# Substitutions at a nanobody interface with a DUF3291 protein

Target, a DUF3291 domain-containing protein from Bacteroidota: MIISTTELRVKDLLQLPLFFRLSKASVEQARRAPGNLQVSVRGTLLSGMTLTAWKDEASMMAYRNSGAHAEAMRNLKKVTRRYRTIWYEADGIPNWKEARQKLLQKPFREF

Starting nanobody: EVQLVESGGGLVQPGGSLRLSCAASGVTSSDNTMGWFRQAPGKGREFVATHQTYGGTSRTNYADSVKGRFTISRDNAGNSVYLQMNSLRAEDTAVYYCLFNYYDESNPWYNDNYWGQGTQVTVSS

In silico complex, binder last:
Amino acid sequence: MIISTTELRVKDLLQLPLFFRLSKASVEQARRAPGNLQVSVRGTLLSGMTLTAWKDEASMMAYRNSGAHAEAMRNLKKVTRRYRTIWYEADGIPNWKEARQKLLQKPFREF
Amino acid sequence: EVQLVESGGGLVQPGGSLRLSCAASGVTSSDNTMGWFRQAPGKGREFVATHQTYGGTSRTNYADSVKGRFTISRDNAGNSVYLQMNSLRAEDTAVYYCLFNYYDESNPWYNDNYWGQGTQVTVSS
């Protein structure tokens, strides 16, 4: 299976309403997406992490490239200060400590 | 707080059957994922099956290694999940963990996994 983990920071308080709308829609899309196995989200006011598990890479990419998630990506520069993501093959779902350790392999993209 | 109680594990011969049960309590949302993962000694926790319910519809997923042999189902209330395991093989020997994950619309920043304590399945001659 494929694990996808994302960490981001919202640009500022003015962008929170748009960010929450895009984020909520993306989570709802993921839960309905073919091949999704689970969706976890953790965050504070301006910082968030997502952890999703997928049957295969094709399922994950179909989700990422369509619908609400594609709209969220088009708005990334507007609502996000920094963002990083990683996906990899795994046998199990990591805990949040393990997921964060994987993210340390990737630099933030700044906006 | 969500609590998960797993049952139905045991010792069975190759070709035999078992039915696992997982009851979730403390659940307030009908939109959730329940499922089964398994862990053999010295290995990671492997995906087995999921049953997702969202907006009145449901979807199931199976690992290729169990497809056609295992069936995931839910009770009418949606708070319990079952795994019917048929045609069991030695390679199915593992601790089976129940997964529960739900979306809390009142707190969109928090949506995490809940795991049971596990139930042992042993397939041996």

All structures and binding effects described here were computed, not measured. Numbering is sequential along each chain, and residues belong to the nanobody unless assigned to the target.

The site spanned a helix (target F19 to R32), a strand (target L37 to G43) and a patch around target I93 and W96. CDR3 ran along the strand and reached the helix, CDR2 met the end of the helix and the following loop, and the framework covered target M1, L37 and I93. Each variant was compared with its parent, the best design up to that point.

## CDR3 along the target strand

N113K was predicted to weaken binding greatly. N113 had hydrogen-bonded to target Q38 and S40, and with lysine there was no reliable model of the complex. A long, charged side chain probably could not replace a short amide between these polar groups.

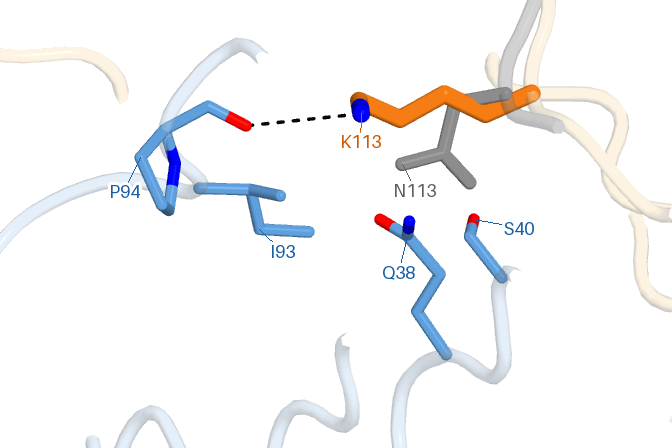
N113K, with the old side chain in gray, the new one in orange and target Q38, S40, I93 and P94 in blue. In every panel, a dashed line is a polar contact in that particular model; the description keeps to bonds found in a majority of the models.

N32G+T50I+Y110P+N111H came out far behind in the prediction, with no dependable pose. T50 had rested on target L37 and N111 had shared a backbone hydrogen bond with target V41, while N32 and Y110 were peripheral. Proline may have distorted the neighbouring backbone pairing, although its effect was not isolated.

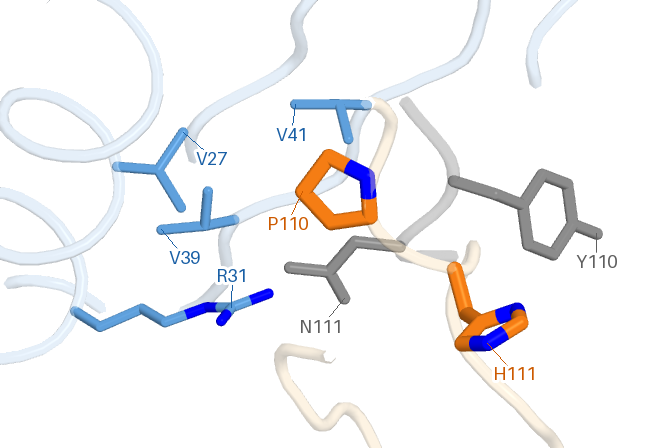
N111H and Y110P beside target V27, R31, V39 and V41.

With N111D alone, computed binding went down sharply, and the nanobody could not be placed with confidence. Aspartate could in principle keep the backbone bond to target V41, so the result suggested that the side chain mattered too: it is similar in size to asparagine, but adds a charge and lacks the amide's hydrogen-bond donor.

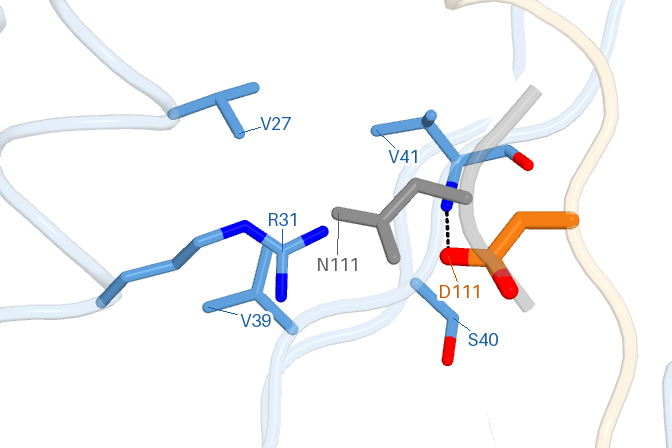
N111D with target V27, R31, V39, S40 and V41.

The modelled interaction also became much weaker with R59K+L99V+Y103F+N111K, which gave no credible complex. In the parent, R59 lay against target P34, L99 grazed the strand, and Y103 covered target K24, V27 and R31. Replacing N111 was a plausible cause, but any of the four could have contributed.

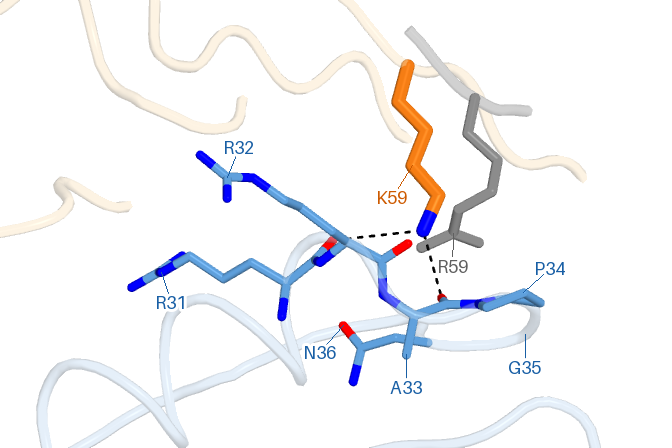
R59K beside target residues R31 to N36.

## CDR2 and the neighbouring loops

Y54F was predicted to strengthen binding, and this variant became the parent. Both rings lay against target R32, so the local contact did not explain the gain. Elsewhere, D31 formed a salt bridge with target R32 and W109 reached target S47, while R45 lost its backbone bond to target G92. Removing the hydroxyl may have let the interface settle differently.

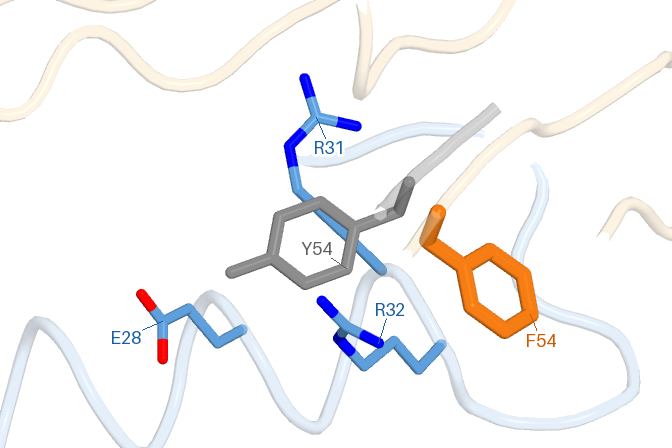
Y54F beside target E28, R31 and R32.

Computed binding fell steeply with T33F+N101W+E105D+N113W, and the pose became uncertain. N101 had hydrogen-bonded to target R31 and the V39 backbone, N113 had bonded to target Q38, and E105 had formed a salt bridge with target K24. Three new aromatic side chains probably crowded a region suited to small polar ones.

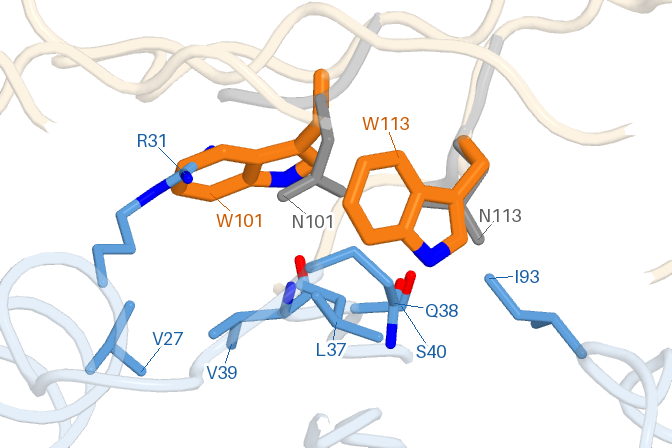
N113W and N101W laid onto the parent's pose, with target R31, Q38, V39, S40 and I93.

F54A+Y103F+Y110W+N111K finished far behind the parent in the prediction and had no trustworthy pose. It removed the ring lying on target R32, altered the one on target V27 and again replaced N111, opposite target V41. These effects could not be separated.

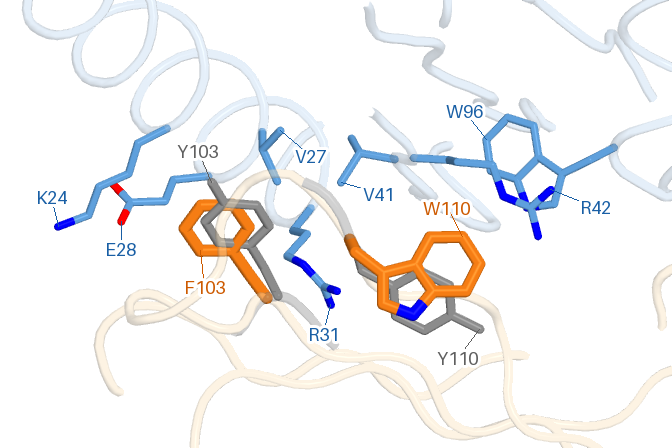
Y103F and Y110W with target K24, V27, E28, R31, V41, R42 and W96.

T33R+F54Y+G55D+S106E made the modelled interaction much weaker, leaving its geometry unresolved. T33 had only brushed target R31 and L37, G55 had grazed target R32, and S106 had no steady partner. Besides reversing Y54F, the variant put a bulky positive residue near target R31, which may have repelled it.

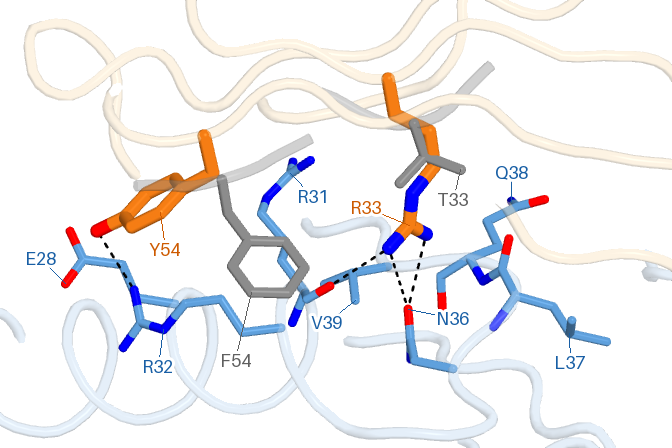
T33R and F54Y near target E28, R31, R32 and N36 to V39.

## The CDR3 tip and the helix face

Y110K lowered computed binding. Lysine, like tyrosine, made only marginal contact with target V41, against which W109 now packed. The contacts offered no clear explanation, though a positive charge near target R42 may have been unfavorable.

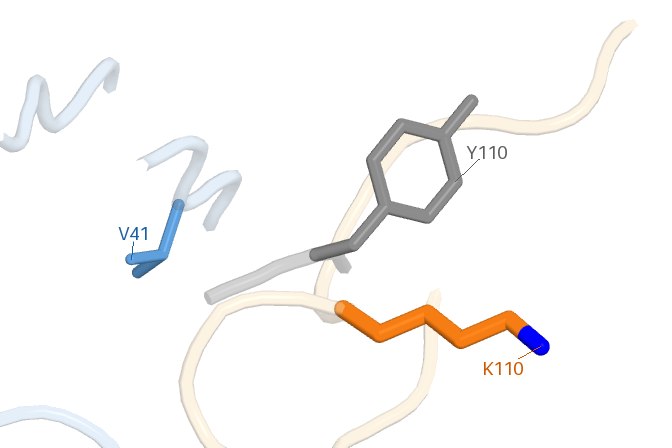
Y110K beside target V41.

P108W raised computed binding by a large margin and was carried forward. Proline had scarcely reached target F20 and V41, whereas tryptophan lay across target F20, S23, K24 and V27. Its broad ring probably buried helix surface that proline had left uncovered. T33, R45 and F47 also gained hydrogen bonds to the target backbone, although some contacts were lost, including the salt bridge from D31 to target R32.

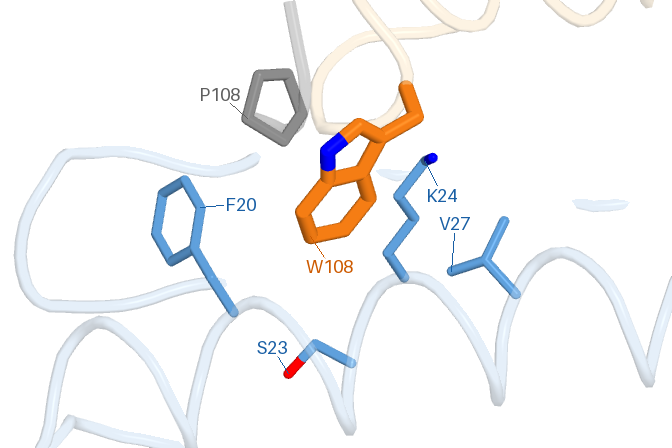
P108W against target F20, S23, K24 and V27.

T50D+Q52E+Y103R+Y110F was predicted to weaken binding severely, and no reliable complex emerged. T50 had contacted target L37, Q52 had hydrogen-bonded to target N36, Y103 had covered target V27, E28 and R31, and Y110 had leaned on target R42. Burying an acid against leucine, or bringing arginine close to target R31, could each have been costly.

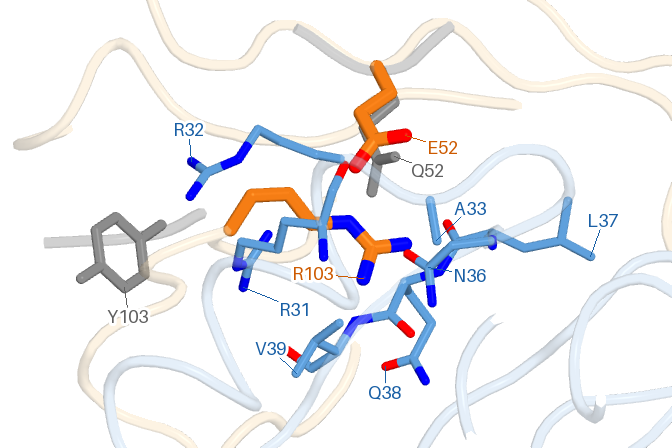
Y103R and Q52E laid onto the parent's pose, with target R31, R32, A33 and N36 to V39.

T50K+Q52T+E105Q+D112N likewise came out far behind in the prediction, without a settled pose. It neutralized the acids that had formed salt bridges, E105 with target K24 and D112 with target R42, and placed a charge beside the hydrophobic target L37. No single substitution could be held responsible.

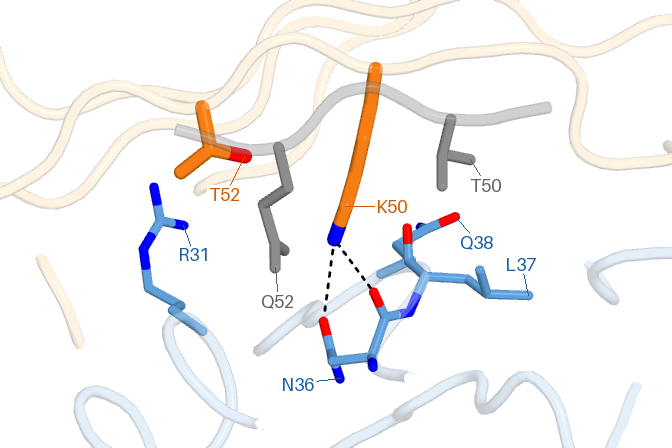
T50K and Q52T beside target R31, N36, L37 and Q38.

Y110N left computed binding essentially unchanged, and the parent was retained. The tyrosine's contact with target R42 gave way to a hydrogen bond with the backbone of target G43, while W109 gained packing against target F20 and D112 against target W96. The gains and the loss apparently balanced.

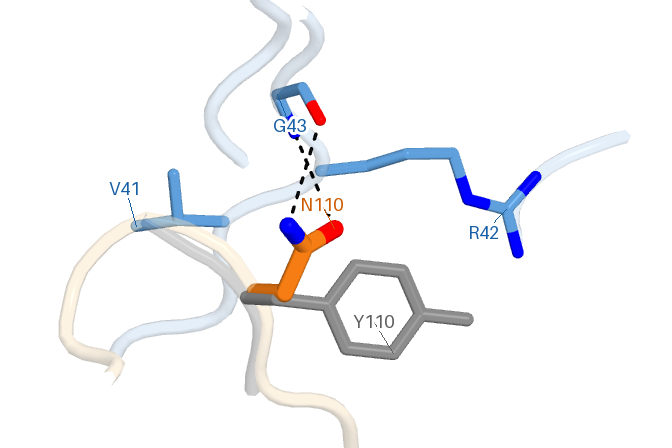
Y110N with target V41, R42 and G43.

With L99P+Y102L+Y110L+D112G, the modelled interaction became far weaker and could no longer be positioned reliably. Glycine removed the carboxylate that had engaged target R42 and W96. Proline at the base of CDR3 may also have disturbed the loop, including the backbone bond from Y102 to target R31.

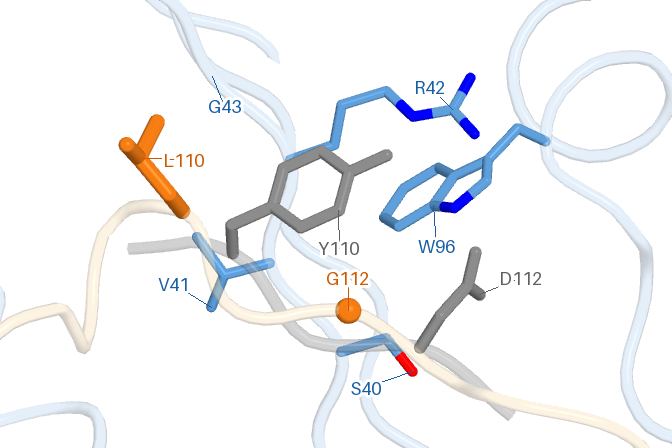
D112G and Y110L with target S40 to G43 and W96.

## Polar contacts at the helix end and strand

Q52T+G55E+E105P+Y110N came out ahead in the prediction and became the parent. E55 formed a salt bridge with target R32, where glycine had made no steady contact, and N110 bonded to the backbone of target G43. P105 gave up the salt bridge to target K24 but removed a negative charge near target E28, and T52 lost the hydrogen bond to target N36. Since Y110N alone had been neutral, better charge matching was a plausible, though unisolated, source of the gain.

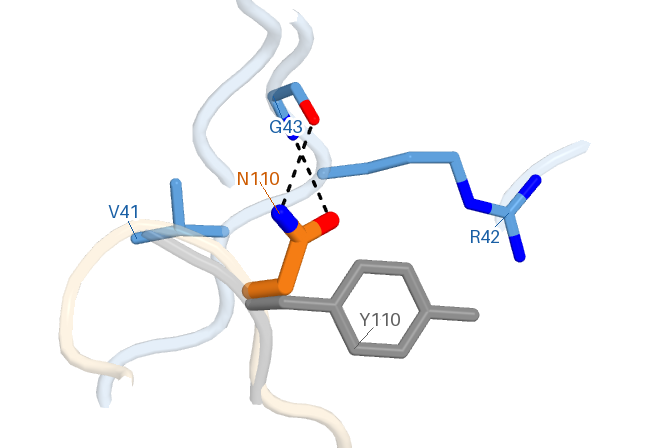
Y110N in the combined variant, beside target V41, R42 and G43.

N101Q was predicted to weaken binding and was not kept. Glutamine preserved the hydrogen bonds to target R31 and the V39 backbone and added others to target Q38 and S40. However, F37, E46 and F47 lost contact with target G92, D91 and M1, respectively. The longer side chain may have shifted the nanobody, gaining local bonds at the expense of framework packing.

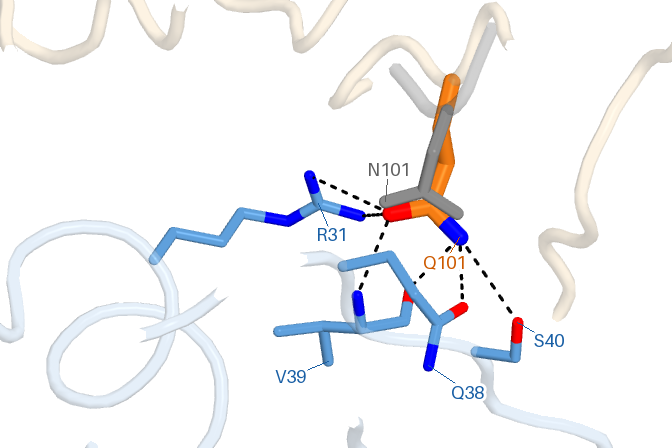
N101Q among target R31, Q38, V39 and S40.

## The interface as a whole

The best design carried Q52T+Y54F+G55E+E105P+P108W+Y110N. It had a confidently modelled interface and came out far ahead of the starting nanobody in the prediction.

Final sequence: EVQLVESGGGLVQPGGSLRLSCAASGVTSSDNTMGWFRQAPGKGREFVATHTTFEGTSRTNYADSVKGRFTISRDNAGNSVYLQMNSLRAEDTAVYYCLFNYYDPSNWWNNDNYWGQGTQVTVSS

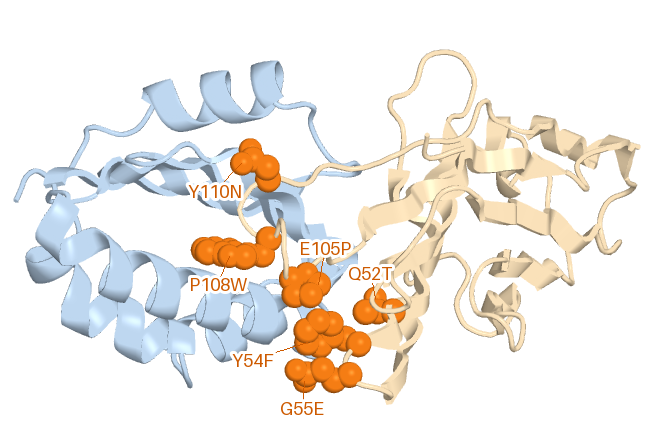
The final complex, with the target in pale blue, the nanobody in pale orange and the substituted side chains as orange spheres.

Against this target, the predictions favored aromatic side chains along the helix. Tryptophan at 108 and phenylalanine at 54 each improved computed binding as single substitutions, and Y103 and W109 completed the cover. Along the strand, they favored short, neutral amides at 101, 111 and 113, hydrogen-bonded to target Q38 through V41. Position 110 accepted tyrosine or asparagine, but lysine was disfavored.

With less direct evidence, the predictions favored an acid at 55 facing target R32, aspartate at 112 near target R42 and W96, and a small, uncharged residue at 50 against target L37. Framework aromatics F37, F47 and W115 covered the patch formed by target M1, L37 and I93. The changes to avoid were added charge at 111 or 113 and extra length at 101, even when it brought more hydrogen bonds.